The target is a PaaI family thioesterase from Hyphomicrobiales.

Target sequence: MSDRKTGLKWGADEILAFLERDFPQVFRNGQSYAIERLEPKGVSVRLIAGEAQLRPGGTVSGPTMMELVDLAMYMMLLARHGDAARLCVTTNFSISFLRKPPPGDIVVDLELIKHGRALSVGDARVHAAGREMLVAHGECTYHMVSDSATQSR

Starting minibinder: YEKFKLSYDQLMPYLYLHSFAEQNAGDKKAVREALEALMKEARDAGDKDFVRLLEFFEKDYFQ

In silico complex, binder last:
Amino acid sequence: MSDRKTGLKWGADEILAFLERDFPQVFRNGQSYAIERLEPKGVSVRLIAGEAQLRPGGTVSGPTMMELVDLAMYMMLLARHGDAARLCVTTNFSISFLRKPPPGDIVVDLELIKHGRALSVGDARVHAAGREMLVAHGECTYHMVSDSATQSR
Amino acid sequence: YEKFKLSYDQLMPYLYLHSFAEQNAGDKKAVREALEALMKEARDAGDKDFVRLLEFFEKDYFQ
């Protein structure tokens, strides 16, 4: 089995190395992430929660799930574009919190439902590891900075 | 269930408030002051959706 999908510039190790170098704050307070699936139009990302990410009572918070969804979208675009996606920006973010998650790992399954030159839209389904029931559903719209190589005012 | 729609400029300050609250769990006065500062900025900007999100945080954190 090949270790790289057709059409992807970066694999999981390259994405994670980039984040460790350029955005180390995503690993703050002992939290970490694993990329469990990486395809041309989809990614699955596991949040390995540290103690700081758990609310009193042992559940992962809403803000932490929002961060996971946004990061998964960013990772998907990094996989497709490499460094050219470094400066892409979120133009819209929506999320519905459906159920309280149990303590422990949470997984987002993100699918690109549109990938155009200017805009990309991802659909995100969040669930506890090993469970199919959704704890949250989100959508991200990112603006691709396709003209970042052209310096103008 | 709860549903929110945010821009980047709303999402990042909200996540920062949450991180601040986690780091300062024993100081409810400091967390309330941080929340109220963001609430004032949101109201001054006319950002009703962000105000609603901050009210959701207030209910969850101080209840």
């Amino acid at each position: 089995m090949s270790d790289r999908k057709t059409g992807l510039k970066w694999g999981a190790d390259e994405i994670l190395a980039f984040l460790e170098r350029d955005f180390p704050q995503v690993f703050r307070n002992g939290q970490s992430y694993a990329i469990e699936r990486l395809e041309p139009k989809g990614v699955s990302v596991r949040l390995i929660a540290g103690e700081a990410q758990l609310r009193p009572g042992g559940t992962v918070s809403g803000p932490t799930m929002m961060e996971l969804v946004d990061l998964a979208m960013y990772m998907m675009l990094l996989a497709r574009h490499g460094d050219a996606a470094r400066l892409c920006v979120t133009t819209n973010f929506s999320i519905s919190f459906l159920r309280k998650p149990p303590p422990g790992d949470i997984v987002v399954d993100l699918e690109l439902i549109k990938h155009g030159r200017a805009l990309s839209v991802g659909d995100a389904r969040v669930h506890a590891a090993g469970r199919e029931m959704l704890v949250a559903h989100g959508e991200c719209t990112y603006h691709m900075v396709s003209d970042s190589a052209t310096q103008s005012r | 269930y709860e549903k929110f729609k945010l821009s980047y400029d709303q999402l990042m300050p909200y996540l920062y408030l949450h991180s601040f609250a986690e780091q300062n769990a024993g100081d409810k006065k400091a967390v309330r002051e941080a929340l109220e500062a963001l609430m004032k900025e949101a109201r001054d900007a006319g950002d009703k959706d962000f105000v609603r999100l901050l009210e959701f945080f207030e209910k969850d954190y101080f209840q």

All structures and outcomes here are computed predictions, with nothing measured in a lab.

Q: The starting binder has no reliable placement, so its contacts are unknown. What comes of L6Q in its strand and Q23S in its first helix?

A: The design ranks lower, and the start is kept. With neither binder reliably placed, contacts cannot explain why.

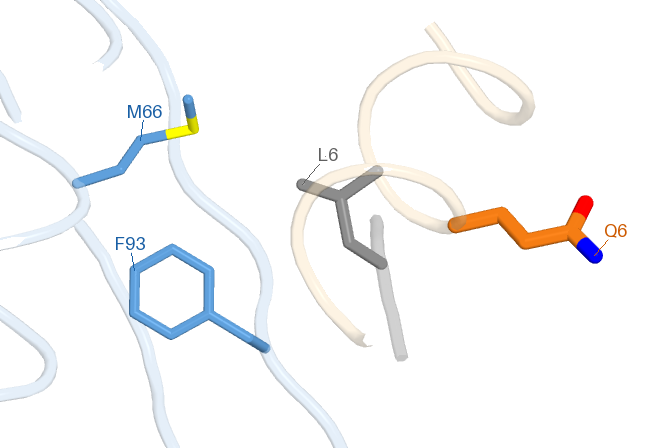
L6Q near target M66 and F93, with the old side chain gray, the new one orange and target residues blue. The close-ups each come from a single predicted structure, whose polar contacts are dashed; the description keeps to bonds found in a majority of the models.

Q: What about H18S and E22L, at first-helix positions with no known partners?

A: The rank is about level, and neither change is kept. The binder's placement remains uncertain.

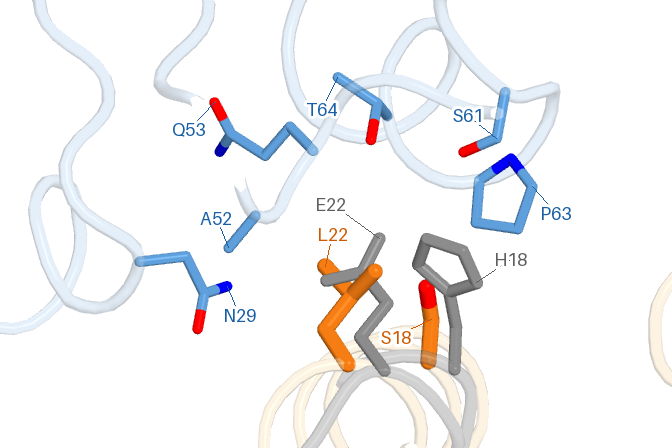
E22L and H18S near target N29, Q53, P63 and T64.

Q: How do E2S in the strand and D60Y in the third helix fare, with no contacts to go on?

A: Removing these acidic side chains leaves the rank about the same and the placement unresolved. The start stays.

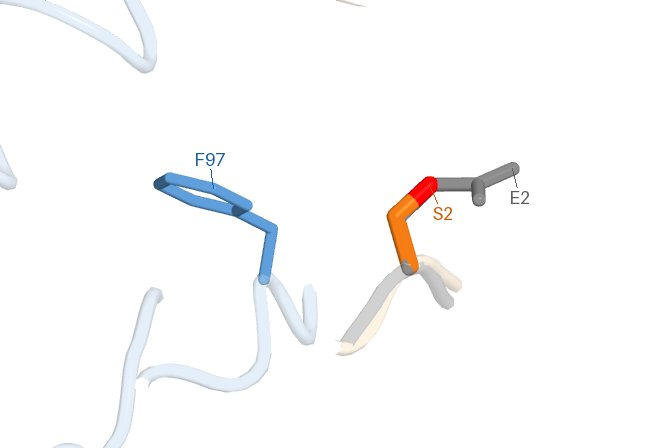
E2S near target F97.

Q: F4Y and L15N make two hydrophobic binder positions, their partners unknown, more polar. What follows?

A: This design ranks lower and is dropped. Lost hydrophobic character may matter, but there is no dependable interface to check.

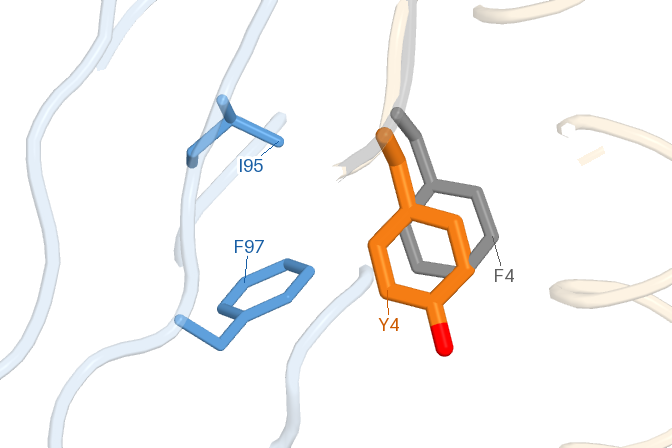
F4Y near target I95 and F97.

Q: Y1A trims the binder's first residue, and H18R adds positive charge to its first helix. Neither old residue has known contacts. Where does this rank?

A: Lower than the start, which is retained. The model is too uncertain to supply a reason.

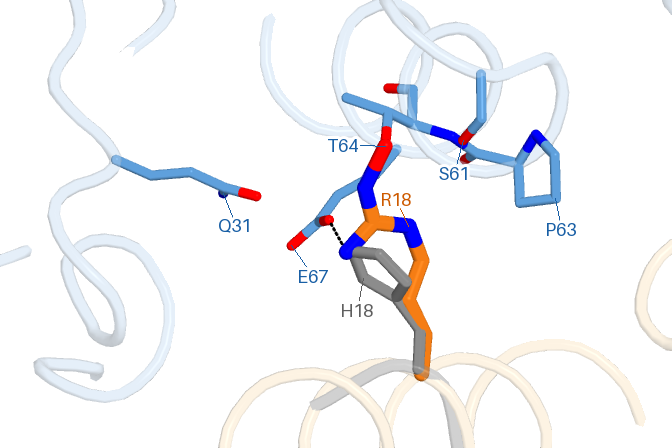
H18R near target S61, P63, T64 and E67, with the designs overlaid.

Q: E2L and K3N remove charges from strand positions with no established partners. What is the effect?

A: The rank hardly moves, and no clear binding arrangement emerges. Both changes are left behind.

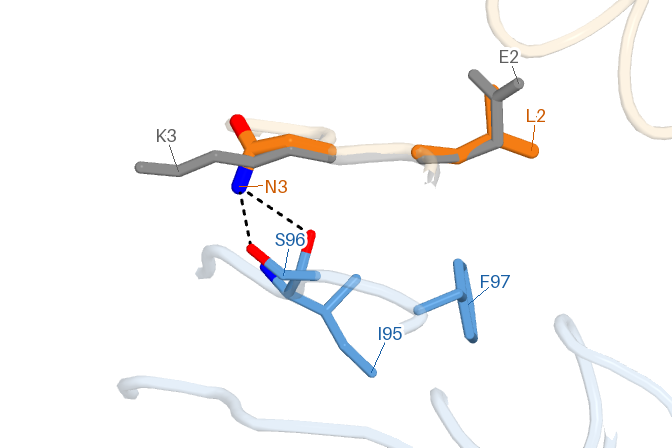
E2L and K3N near target I95, S96 and F97.

Q: K3H alters the strand and S19R the first helix, again at positions without known contacts. What happens?

A: The design ranks far higher and becomes the best design so far, now with a credible placement. Binder H3 hydrogen bonds to target S96 and the backbone of I95. Binder R19 forms a salt bridge with target E67 and rests against Q25 and R28, despite sharing R28's charge. Either change, or both, may anchor the binder.

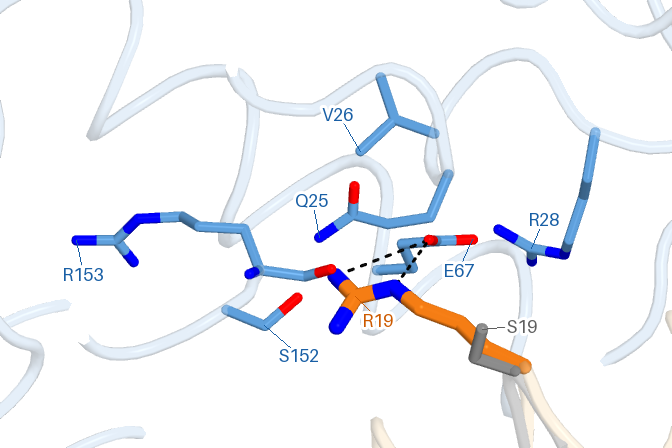
S19R near target Q25, R28 and E67, with the designs overlaid.

Q: Binder L6 pairs its backbone with target F93, L11 lies against target T90 and F93, R19 bridges to target E67, and L53 grazes target M66. What do L6R, L11M, R19K and L53P do?

A: The result ranks far lower, loses its defined placement and is discarded. Proline may disrupt the third helix, though its effect cannot be separated from the others.

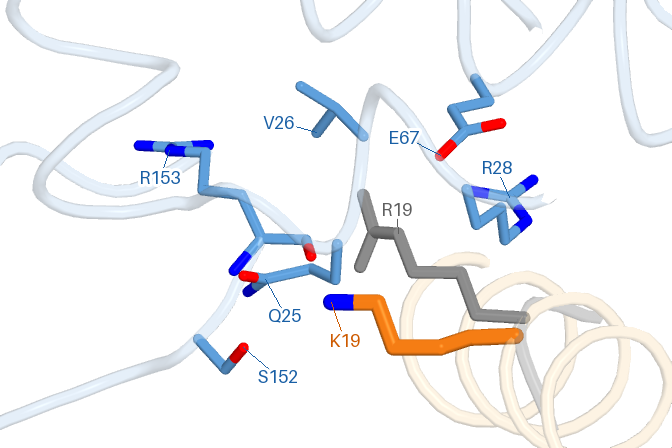
R19K near target Q25, R28 and E67, with the designs overlaid.

Q: Binder F4 pairs its backbone with target I95 and touches F97, while binder L11 meets target T90 and F93. How do F4E and L11Q fare?

A: They rank far lower and are not kept. The model can no longer place the binder reliably, plausibly because polar side chains are poor partners for the target's aromatic rings.

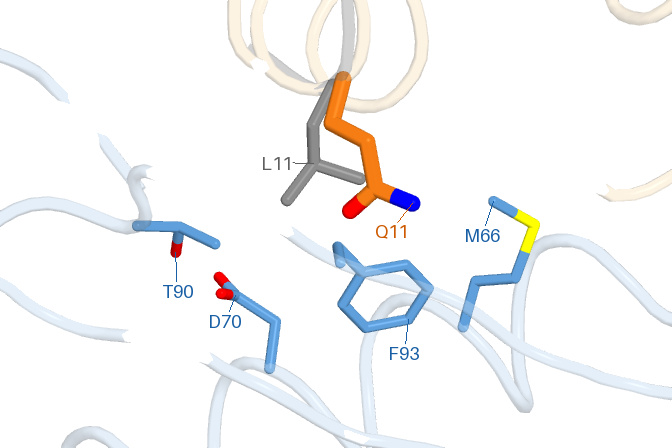
L11Q near target T90 and F93, with the designs overlaid.

Q: Binder H3 bonds to target I95 and S96, and Y8 touches target V89, T90 and Q151. Binder L15 lies on target E67 and D70, and R19 bridges to that same E67. What about H3K, Y8N, L15R and R19Y?

A: This set ranks far lower and is dropped, with no trustworthy interface left. Replacing both H3 and R19, which arrived together with the defined placement, is a likely contributor.

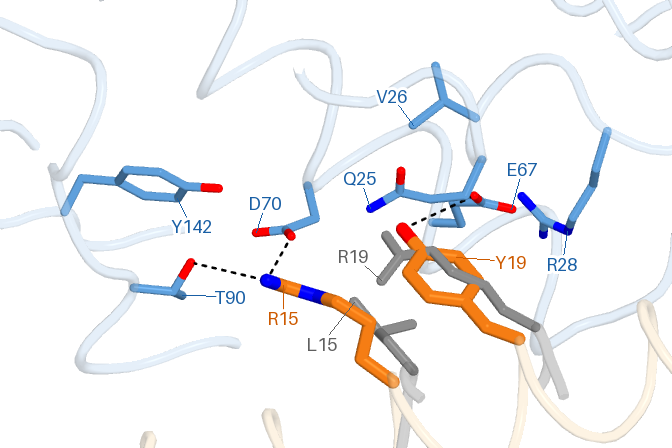
R19Y and L15R near target R28, E67 and D70.

Q: Binder E22 forms a salt bridge with target R28 and hydrogen bonds with N29 and Q53. What if E22R joins L6T, beside target F93, and L15M and R19K, both beside target E67?

A: The design ranks far lower and is set aside, its placement uncertain. Reversing the charge next to target R28 may turn attraction into repulsion, although the other changes could share the blame.

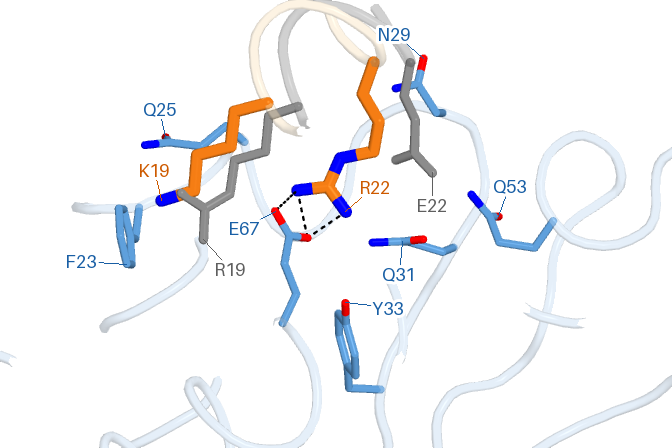
E22R and R19K near target Q25, N29, Q53 and E67.

Q: L11V shortens the side chain against target T90 and F93, and Q23L replaces one touching target R28. Where does the pair rank?

A: Far lower, so neither is kept. The binder again lacks a clear position. Valine may not reach the target surface, or leucine may suit the charged R28 less well than glutamine does.

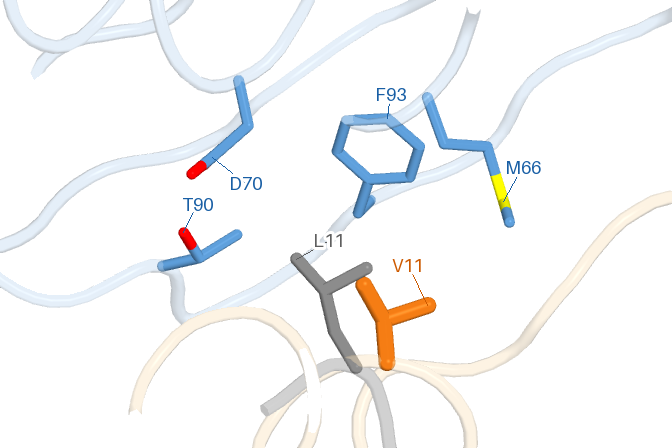
L11V near target M66, D70, T90 and F93.

Q: Binder E2 pairs its backbone with target F97, and Y14 sits against target P63 and M66. What comes of E2R and Y14F?

A: Ranking far higher, this becomes the best design so far. Both positions keep their contacts. Elsewhere, binder F4 gains packing against target I95 and binder F56 against target P63, while binder Y1 leaves target L98. Removing the hydroxyl at position 14 may suit the nonpolar patch, but the charge reversal could also contribute.

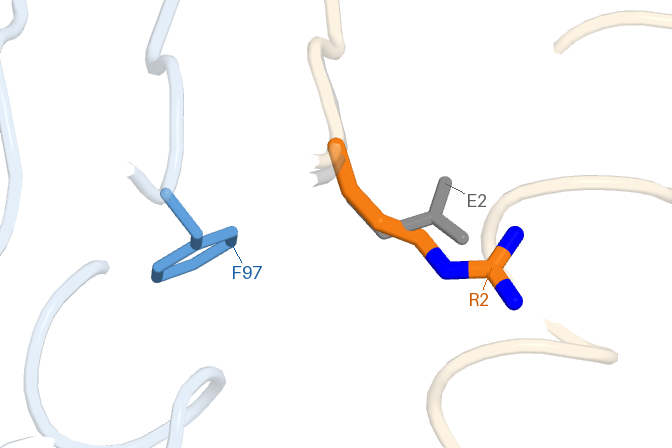
E2R near target F97.

Q: Binder R2 pairs with target F97, L15 touches target E67 and D70, E22 reaches target R28, N29, Q53 and T64, and L53 meets target M66. How do R2A, L15K, E22D and L53A fare?

A: The design ranks far lower and is dropped, despite a new salt bridge from binder K15 to target D70. Binder A2 keeps the backbone pairing, but K15 sits near the like charge of target R153. Binder D22 holds target R28 but loses Q53 and T64, and A53 leaves target M66. Shorter reach and repulsion may outweigh the gains.

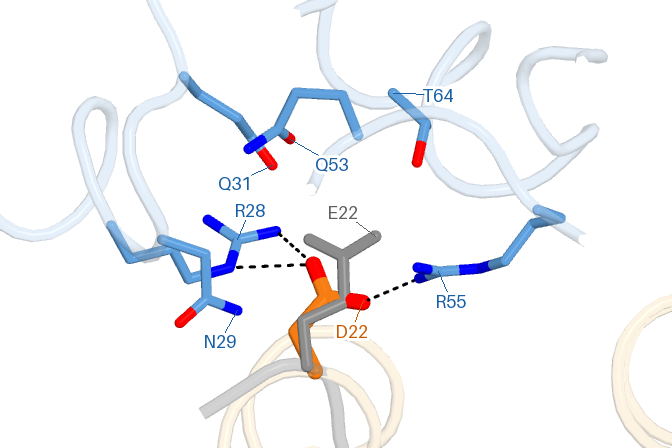
E22D near target R28, N29, Q53 and T64.

Q: Binder F4 lies against target I95 and F97, and F56 against target G62, P63 and F97. What follows from F4M and F56L?

A: A far lower rank, so both phenylalanines stay. Binder M4 keeps its backbone bond and touches target F97, but loses packing with I95. Binder L56 makes no lasting contact. The rings probably fill this surface better.

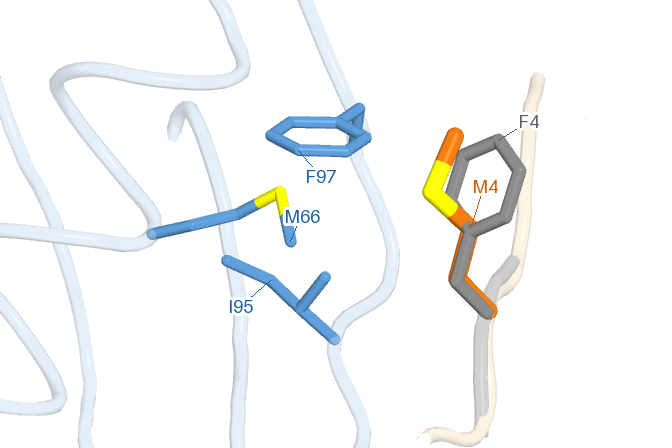
F4M near target M66, I95 and F97.

Q: Binder Y8 touches target V89 and T90, M12 brushes target R153, and Y16 brushes target S152 and R153. Binder H18 hydrogen bonds to target R28 and T64 and lies against P63, T64 and E67. What do Y8G, M12R, Y16R and H18F do?

A: The design ranks higher, and all these changes are kept. Binder G8 makes a backbone hydrogen bond with target T91, and R12 bonds to the backbone of target T90. Binder R16 bonds to target S152 and leans on R153, F18 stays against target P63 and T64, and L11 gains target D70. Binder E22 loses its bond to target T64. Glycine may let the backbones approach while the arginines reach polar partners, but no change is tested alone.

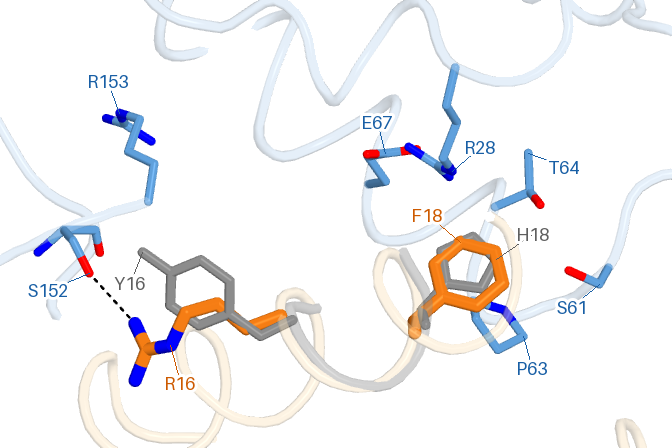
H18F and Y16R near target P63, T64, S152 and R153.

Q: Binder R12 bonds to target T90, and F14 covers target P63 and M66. Where do R12V and F14V rank?

A: Far lower, and they are discarded. Neither valine keeps a steady contact, although binder L15 gains target M66 and binder F57 gains target P63. Valine is probably too short here, and its branching also suits helices poorly.

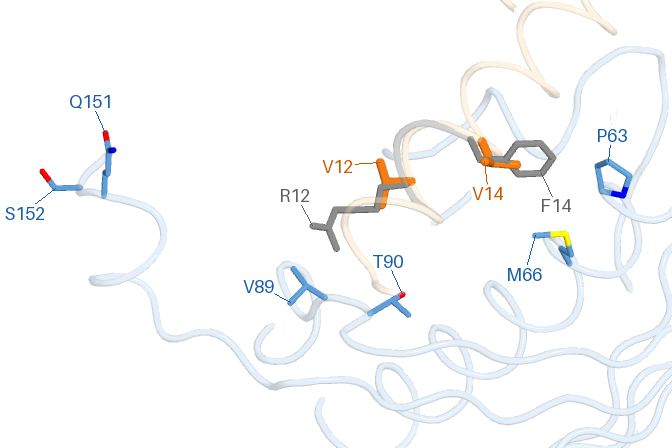
R12V and F14V near target P63, M66 and T90.

The best design overall carries E2R, K3H, Y8G, M12R, Y14F, Y16R, H18F and S19R. It ranks far higher than the start and has a confidently predicted interface.

Final sequence: YRHFKLSGDQLRPFLRLFRFAEQNAGDKKAVREALEALMKEARDAGDKDFVRLLEFFEKDYFQ

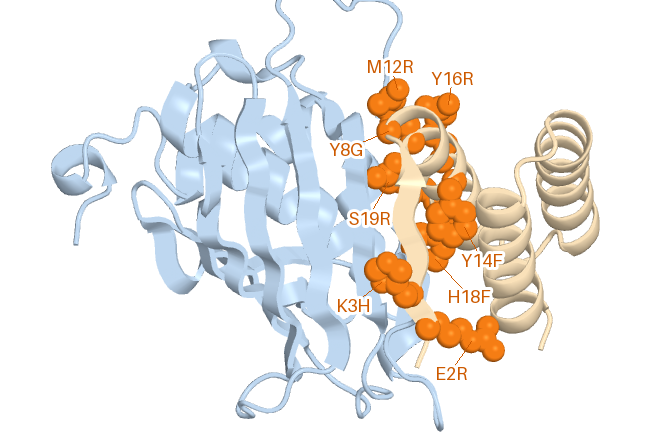
The final complex, with the target pale blue, the binder pale orange and side chains that differ from the start as orange spheres.

The predictions favor a binder that pairs with the target's strand, with the backbones of binder positions 2, 4, 6 and 8 bonding to target F97, I95, F93 and T91, respectively. Binder H3 adds hydrogen bonds alongside. They also favor phenylalanines at binder positions 4, 14, 18 and 56 over the surface around target P63, M66 and F97, with leucines at 11, 15 and 53.

Around this core, the favored polar side chains are long: binder R19 reaches target E67, E22 reaches target R28, and R12 and R16 reach target T90 and S152. Because changes always come in groups, these individual preferences are inferences. The predictions argue against shrinking the aromatic residues at binder positions 4, 14 and 56, making L11 shorter or polar, shortening or reversing the charge of E22, and replacing L15 or R19.